# Mutating a nanobody against a bacterial SnoaL-like domain-containing protein

The target was a bacterial SnoaL-like domain-containing protein: MKRKEFIRQLLRCVDARDAGTFLAFLSNDVTFRFGNSEAVRGKAEVHTVVDLFFQSIRSLRHDILEQWEQGDASICHGLVTYTRVDSSTLTVPFANIFNFKDELISEYYIFADVSELHKAPQLAHPTK

The starting nanobody, numbered sequentially along its chain, was: QVQLQESGGGLVQPGGSLRLSCAASGFTFSDKSMRWYRQAPGEEREFVAFISSSGSSTNYADSVKGRFTISRDNGKNTLYLQMNSLKPEDTAVYFCVAQLLDFDYSWGQGTQVTVSS

Here is the predicted structure of the unmutated complex.
Amino acid sequence: MKRKEFIRQLLRCVDARDAGTFLAFLSNDVTFRFGNSEAVRGKAEVHTVVDLFFQSIRSLRHDILEQWEQGDASICHGLVTYTRVDSSTLTVPFANIFNFKDELISEYYIFADVSELHKAPQLAHPTK
Amino acid sequence: QVQLQESGGGLVQPGGSLRLSCAASGFTFSDKSMRWYRQAPGEEREFVAFISSSGSSTNYADSVKGRFTISRDNGKNTLYLQMNSLKPEDTAVYFCVAQLLDFDYSWGQGTQVTVSS
């Protein structure tokens, strides 16, 4: 219950694109990984890559459908909607796995397929 | 090996123009969004411009809107920055940046632009 609300507050900070407040949920030695990207270690490195990502979009919003806890692990999933700089949108399923150390997140794994976020619509190969 | 090679920098008088190029190799250029960043002496790197993989969406820092134009040629694997009406405050090293994955970015070595009277 306390951790479920902690994670909801974290995602509200992400949705506000407030990297400074978001980083306060993380331990100093945090491991962060998004999908197929290489893991990022430490708050300073996480700040850098998160800021670069936020600059590539107009906004985002997470809609959590379910949350689970076991021990120091917490899991949530739902839908995330990105608004591109041209105002078009992309909505995809997401899942997050968090591992806590003390009261802070020490591991933060994000699973979502955002491969279409920065691509123009691709035409199917024309059949002749 | 991902490679980004900027060119086209130089010394120019205020009000002048330059066109920067960035040759890309080692990844599928047409699938990746691209950016220009710049860094003035003693300052942090700052965003300049963004272009989507197709070129259909662009975004600019307020300080360069109306003066700079980002473009790309996916047939030549090349990113461009057309810089018009240059000001002394545009003096910086300009970097080509590729988003390879959601949180994986590759940076070029940069090209110096100096705007001086």
């Amino acid at each position: 219950m306390k951790r479920k609300e902690f994670i909801r507050q974290l995602l509200r900070c992400v949705d506000a694109r407030d990297a400074g407040t978001f980083l306060a949920f993380l331990s100093n030695d945090v491991t962060f990984r998004f999908g197929n990207s290489e893991a990022v270690r430490g708050k300073a490195e996480v700040h850098t890559v998160v800021d670069l990502f936020f600059q590539s979009i107009r906004s985002l919003r997470h809609d959590i459908l379910e949350q689970w806890e076991q021990g120091d692990a917490s899991i949530c999933h739902g839908l995330v909607t990105y608004t591109r700089v041209d105002s078009s949108t992309l909505t995809v399923p997401f899942a997050n796995i968090f591992n806590f150390k003390d009261e802070l997140i020490s591991e933060y794994y994000i699973f979502a397929d955002v491969s279409e976020l920065h691509k123009a619509p691709q035409l199917a190969h024309p059949t002749k | 090996q991902v490679q980004l090679q900027e060119s086209g920098g130089g010394l120019v008088q205020p009000g002048g123009s330059l066109r920067l190029s960035c040759a890309a190799s080692g990844f599928t250029f047409s699938d990746k969004s691209m950016r220009w960043y710049r860094q003035a002496p003693g300052e942090e790197r700052e965003f300049v411009a963004f272009i989507s993989s197709s070129g259909s969406s662009t975004n600019y820092a307020d300080s360069v809107k109306g003066r700079f134009t980002i473009s790309r040629d996916n047939g030549k694997n090349t990113l461009y920055l057309q810089m018009n009406s240059l000001k002394p405050e545009d003096t910086a090293v300009y970097f080509c940046v590729a988003q390879l994955l959601d949180f994986d970015y590759s940076w070029g070595q940069g090209t110096q632009v100096t705007v001086s009277s």

All structures and binding outcomes here were predicted by computation, and none was measured in an assay.

## S57Y and D102S

S57Y with D102S weakened predicted binding. In the starting nanobody, Ser57 of CDR2 lay against the target's Val85, and Asp102 of CDR3 against its Phe34 and Val114. The mutant could not be placed reliably, so its contacts offered no explanation. The starting design remained the incumbent, the best so far.

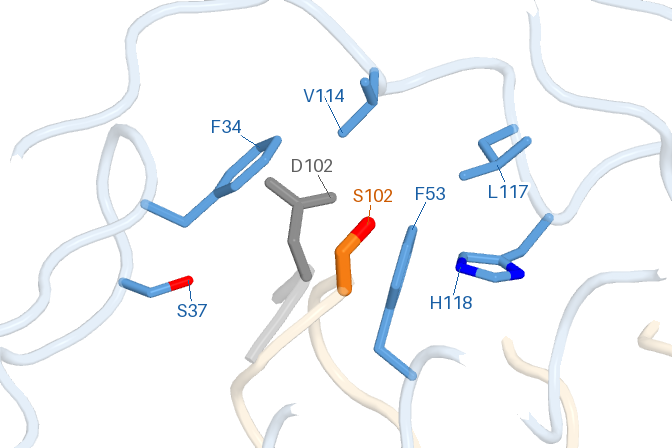
D102S near the target's Phe34, Val114 and His118, with the old side chain gray, the new one orange and target residues blue. Each close-up shows one of several predicted models, with close polar atoms joined by dashes; a bond that most other predictions lack is treated as absent in the text.

## S57Y and D104R

Computationally, the mutant carrying S57Y and D104R bound less favorably than the incumbent. Asp104 in CDR3 had touched the target's Ser37 and hydrogen-bonded to the backbone of Glu38. Arginine reversed the charge and may have disrupted that bond, but no dependable pose emerged to show it. Neither mutation was kept.

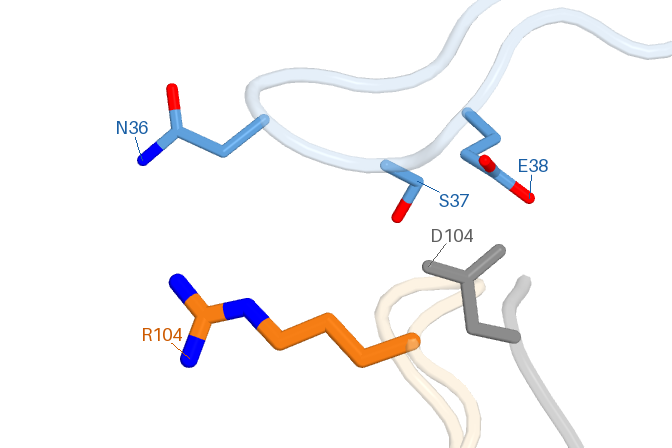
D104R beside the target's Asn36, Ser37 and Glu38.

## D102S and F103V

D102S and F103V were predicted to leave the nanobody a far poorer binder. Phe103 in CDR3 had nestled among the target's Phe32, Phe34, Val49, Val50 and Phe53, with a backbone hydrogen bond to Ser37. Valine was probably too short to fill this hydrophobic pocket, although the pose was uncertain and two residues had changed. The incumbent stood.

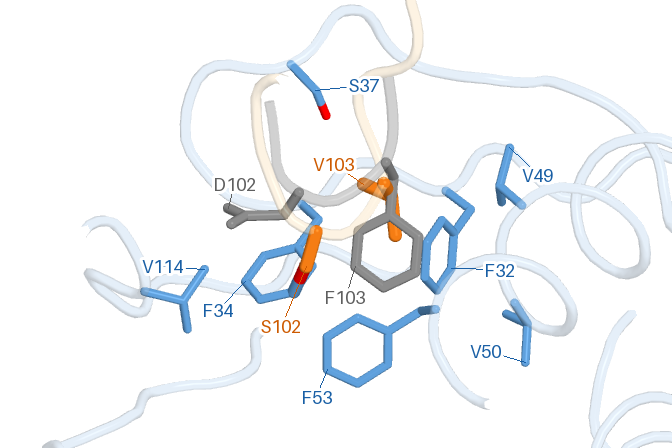
F103V and D102S near the target's Phe32, Phe34, Phe53 and Val114.

## S54D and F103Y

Given S54D and F103Y, the nanobody was expected to bind worse. Ser54 in CDR2 had made no consistent contact with the target. Tyrosine at 103 would bring a hydroxyl into the nonpolar pocket, a plausible cost, but without a trustworthy pose the added aspartate could not be excluded. Both were dropped.

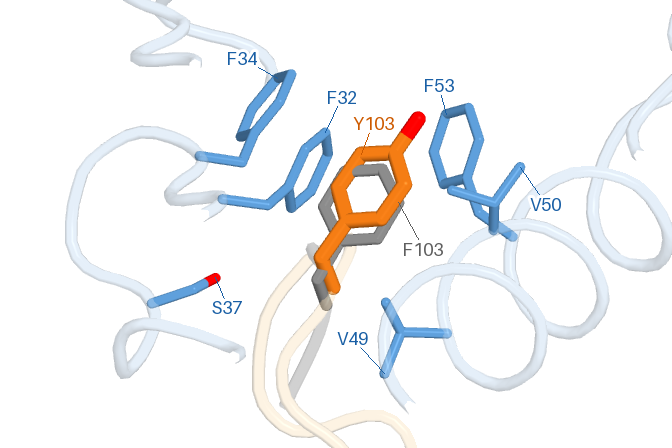
F103Y among the target's Phe32, Phe34, Val49, Val50 and Phe53.

## D102A and F103E

With D102A and F103E, modelled binding appeared greatly diminished, and the pair was discarded. No convincing complex formed. Alanine shortened the side chain that had reached the target's Phe34 and Val114, but the likelier problem was glutamate, since burying a charge among phenylalanines and valines is expensive.

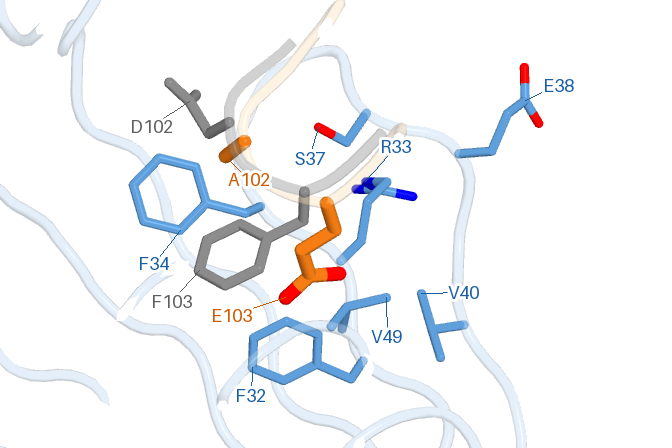
F103E and D102A, laid onto the earlier design's pose, near the target's Phe32, Phe34 and Val49.

## Q99F and D102S

Q99F with D102S sharply weakened predicted binding. Gln99 in CDR3 had hydrogen-bonded to the target's His118, which a phenylalanine side chain cannot do. That loss may have mattered, though the mutant's position was too uncertain to separate the two changes. The starting design remained the incumbent.

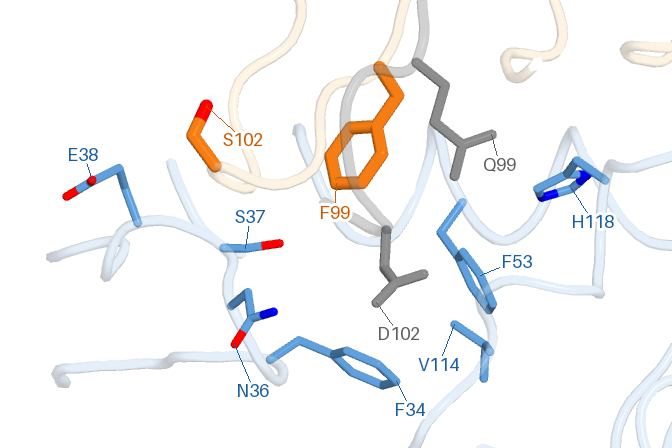
D102S and Q99F, laid onto the earlier design's pose, near the target's Phe34, Val114 and His118.

## R35S and S57Y

The mutant carrying R35S and S57Y bound more favorably than the incumbent in the prediction, and replaced it. Arg35 in CDR1 had only grazed the target's Leu52 and Ser56, and serine made no lasting contact. Tyr57 rested on the target's Val85, as serine had. Elsewhere, the nanobody's Val97 gained contact with Leu52, while Phe103 lost its backbone bond to Ser37.

Removing a long, charged side chain may have let the nanobody settle against the helix bearing Leu52. S57Y had also appeared in two poorer mutants, but neither mutation was tested alone, so the credit belonged to the pair.

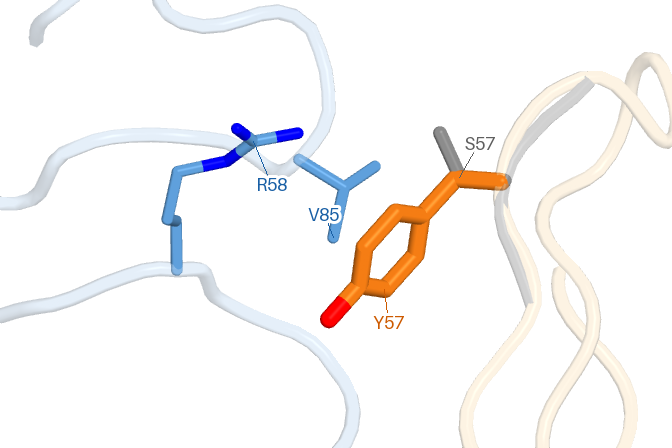
S57Y near the target's Arg58 and Val85, with the old binder laid onto the new pose.

## F103M

F103M was predicted to leave binding essentially unchanged. In this incumbent, Phe103 touched the target's Phe34 and Phe53. Methionine kept both, reached Phe32 and restored the backbone bond to Ser37. A flexible hydrophobic chain could apparently stand in for the ring, but it offered no advantage and Phe103 stayed.

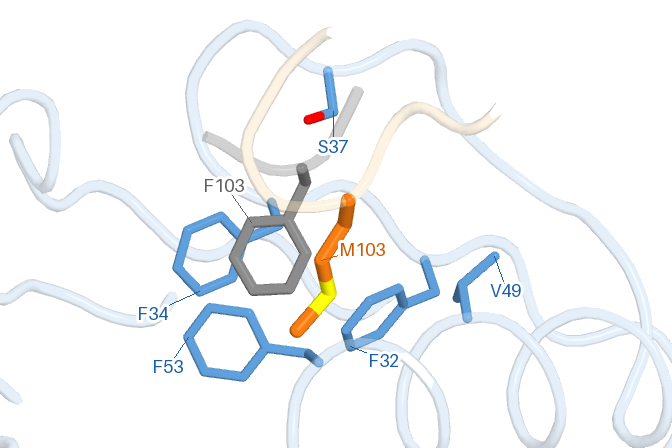
F103M among the target's Phe32, Phe34, Ser37 and Phe53.

## D102F and Y105V

With D102F and Y105V, the nanobody was expected to bind worse. Asp102 had contacted the target's Val114, while Tyr105 in CDR3 lay on Leu52 and hydrogen-bonded to the backbone of Phe53. Added bulk at 102 or the missing ring at 105 could have been responsible, and there was no reliable pose to decide. Neither was adopted.

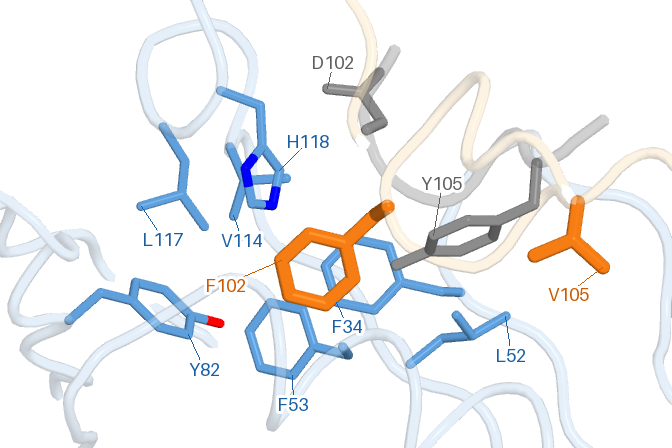
D102F and Y105V near the target's Leu52, Phe53 and Val114.

## Y57F and F103I

In the presence of Y57F and F103I, computed binding appeared diminished. Phe57 still met the target's Val85. Ile103 kept Phe34 and Phe53, added Phe32, Ser37 and Val49, and made the backbone bond to Ser37, while the nanobody's Phe50 lost touch with Gln55. The contacts did not readily explain the decline, though a branched side chain may have fitted the pocket less well. The incumbent was retained.

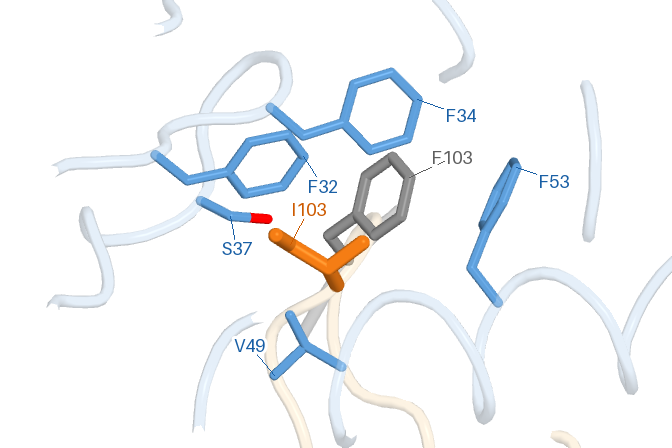
F103I among the target's Phe32, Phe34, Val49 and Phe53.

## L101R and Y105F

L101R with Y105F improved predicted binding, and both were carried forward. Leu101 in CDR3 had no steady partner in the incumbent, and arginine merely brushed the target's Asn36 and Ser37. Phe105 gave up the hydrogen bond to the Phe53 backbone but covered Val49 as well as Leu52, so a wholly nonpolar ring seemed to suit this helix face. The nanobody's Asp102 also gained a hydrogen bond to the target's His118. The two mutations' shares could not be separated here.

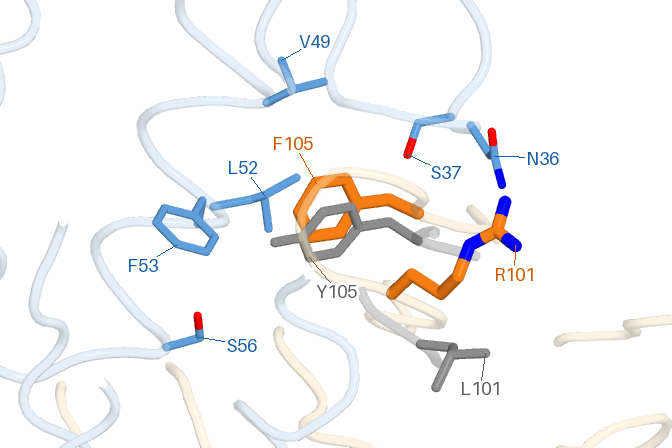
Y105F and L101R near the target's Asn36, Ser37, Val49 and Leu52.

## Y57W and D104P

Computationally, the mutant carrying Y57W and D104P bound far less favorably than the incumbent, and was set aside. Tyr57 had leaned on the target's Val85, and Asp104 by now only skimmed Ser37. With no credible pose, the cause stayed open: tryptophan may have been too large, or proline may have distorted the backbone next to Phe103.

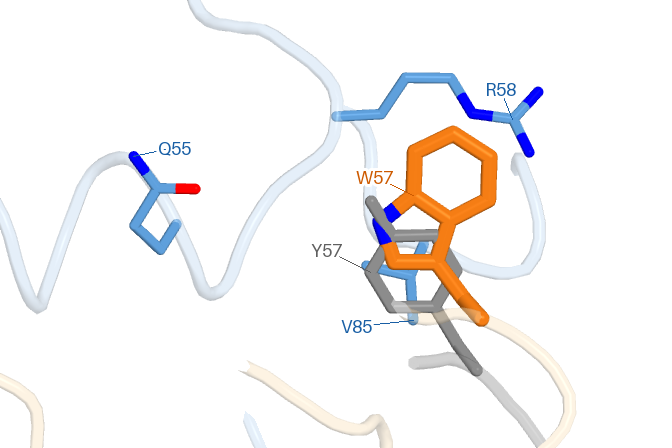
Y57W near the target's Gln55, Arg58 and Val85.

## F103M in the Arg101 and Phe105 background

F103M was predicted to leave this nanobody about as good a binder as before. Methionine kept the ring's contacts with the target's Phe32, Phe34, Val49 and Phe53, lost Val50 and made the backbone bond to Ser37. The nanobody's Asp102 picked up Phe34. The pocket again seemed to accept either residue, and phenylalanine remained.

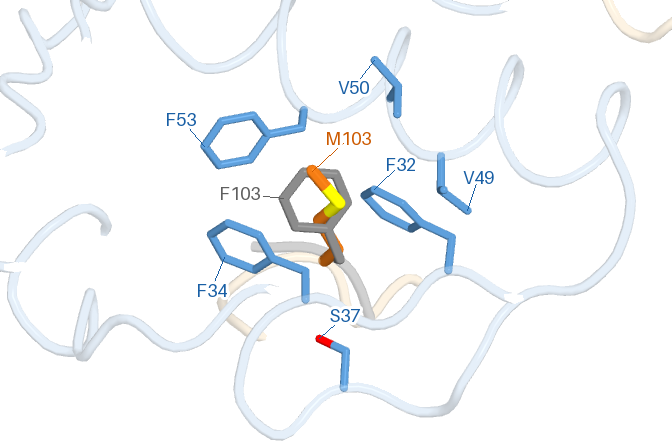
F103M among the target's Phe32, Phe34, Val49, Val50 and Phe53.

## Y57N and F103W

Given Y57N and F103W, the nanobody was expected to bind much worse, and the incumbent held. Asparagine removed the ring lying on the target's Val85, and tryptophan may have overfilled the pocket that held Phe103. Both explanations were conjecture, because the mutant found no well-defined position.

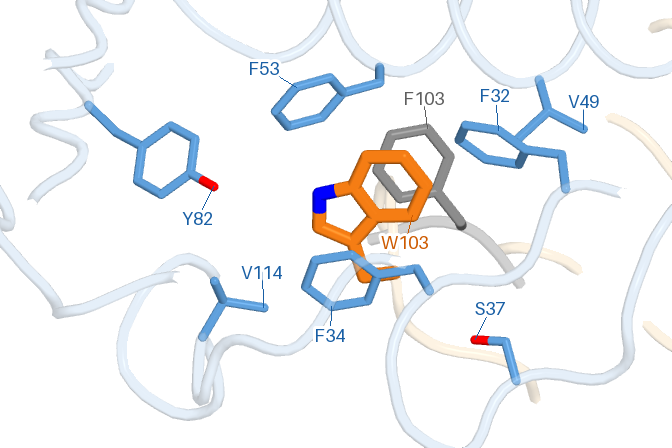
F103W near the target's Phe32, Phe34, Val49 and Phe53.

## D102S

With D102S alone, modelled binding appeared greatly enhanced, and this mutant became the incumbent. Asp102 had touched the target's Phe53 and Val114 and hydrogen-bonded to His118. Serine let go of Val114 but kept Phe53 and the hydrogen bond. It probably supplied the same polar link without the cost of holding a carboxylate against hydrophobic residues. The earlier, poorer mutants containing D102S had each carried a second mutation on the starting background, either of which could have masked the benefit.

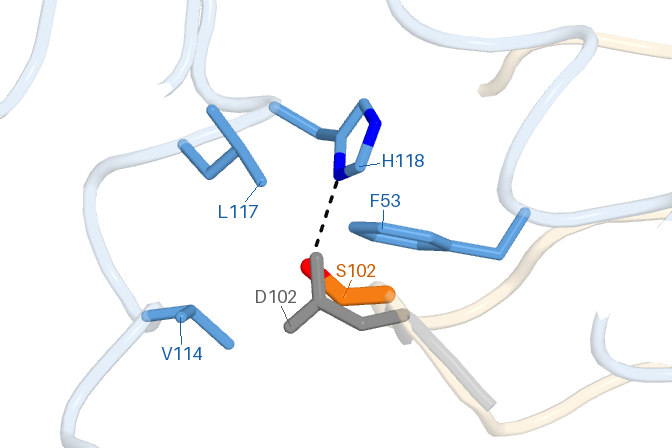
D102S beside the target's Phe53, Val114, Leu117 and His118.

## S102L

S102L greatly weakened predicted binding. Leucine spread across the target's Phe34, Phe53, Val114 and Leu117 but could not hydrogen-bond to His118. The wider hydrophobic contact apparently did not make up for the lost bond or the extra bulk, and Ser102 was kept.

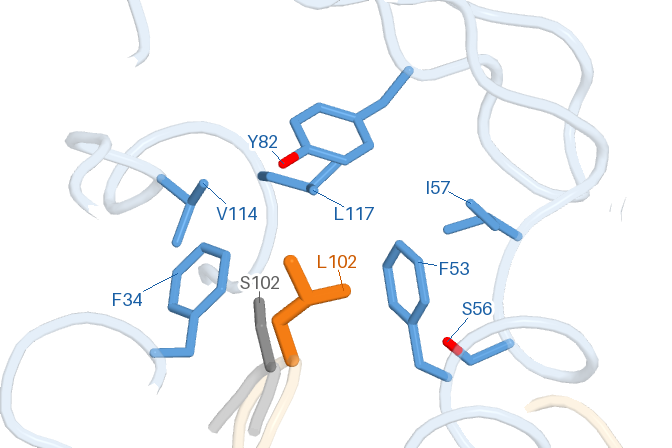
S102L among the target's Phe34, Phe53, Val114 and Leu117.

## F105Y

The mutant carrying F105Y was computed to bind less favorably than the incumbent. Tyrosine stayed on the target's Leu52 and recovered the hydrogen bond to the Phe53 backbone, but lost Val49. This isolated reversion suggested that nonpolar packing was worth more here than the hydroxyl's bond, and that Y105F had contributed to the earlier gain. Phe105 stayed.

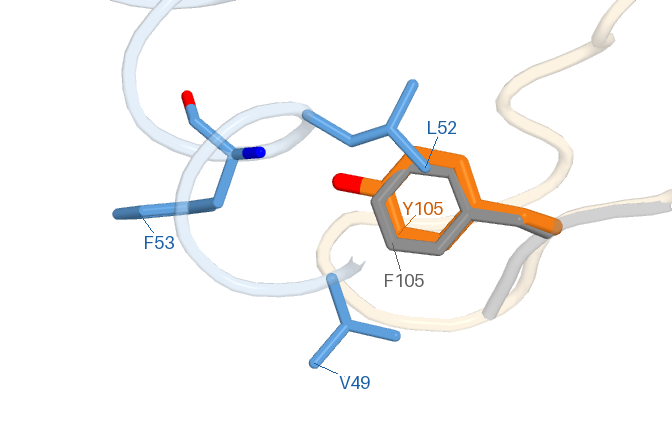
F105Y beside the target's Val49, Leu52 and Phe53.

## S52G and S102N

S52G and S102N were predicted to leave the nanobody a far poorer binder. Ser52 in CDR2 had lightly touched the target's Val85, and glycine made no stable contact. Asn102 kept Phe53 and the His118 bond and added Val114. The nanobody's Phe103 gained the target's Val50, but its framework Tyr37 lost a hydrogen bond to the Leu52 backbone.

Asparagine is neutral yet close to aspartate in size, so size as well as charge may have mattered at 102. Glycine could equally have loosened CDR2. Neither mutation was kept.

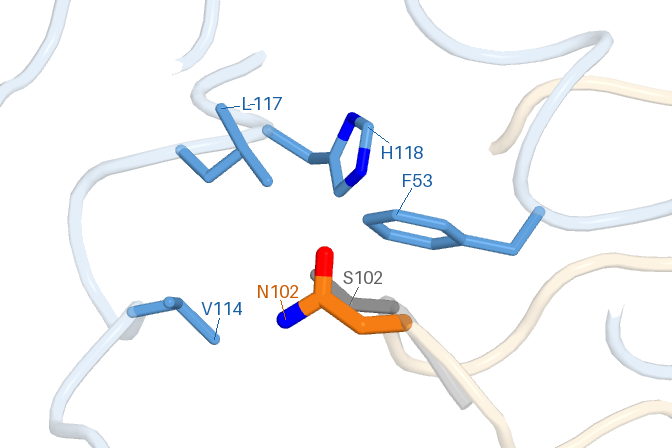
S102N beside the target's Phe53, Val114, Leu117 and His118.

## The resulting design

The best design overall carried R35S, S57Y, L101R, D102S and Y105F. It was predicted to bind far better than the start, with a confidently modelled interface.

Its sequence was: QVQLQESGGGLVQPGGSLRLSCAASGFTFSDKSMSWYRQAPGEEREFVAFISSSGSYTNYADSVKGRFTISRDNGKNTLYLQMNSLKPEDTAVYFCVAQLRSFDFSWGQGTQVTVSS

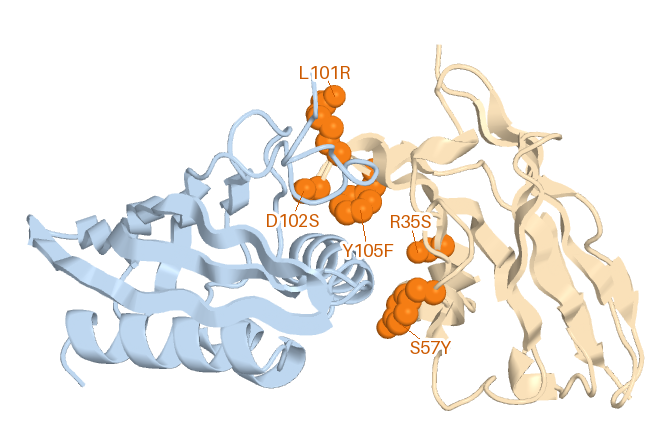
The whole final complex, with the target pale blue, the nanobody pale orange and side chains that differ from the start as orange spheres.

## What this target wants from a binder

The predictions favored phenylalanine at nanobody position 103, set into the pocket of the target's Phe32, Phe34, Val49 and Phe53. Methionine served about equally. Mutants with valine, isoleucine, tyrosine, tryptophan or glutamate there all fared worse, though each carried a second change.

At 102 they favored serine, small, neutral and able to hydrogen-bond to the target's His118, over aspartate or leucine. At 105 they favored phenylalanine over tyrosine, covering the target's Val49 and Leu52. The nanobody's Tyr37, Val97 and Trp107 also gathered on Leu52, making that helix a main hydrophobic anchor.

Around this core, the nanobody's Phe47 and Phe50 lay on the target's Gln55, and Tyr57 on Val85. Hydrogen bonds ran from nanobody Tyr37 to target Asp51, Glu44 to His47, Asn59 to Gln55, Gln99 to Ser56 and Asp104 to Ser37. Ser35 and Arg101 arrived only in pairs, so their own value remained unknown.

The predictions argued against charge or bulk at 102, a hydroxyl at 105 and, less certainly, polar or ill-fitting side chains at 103. Touching more of the target did not by itself improve predicted binding.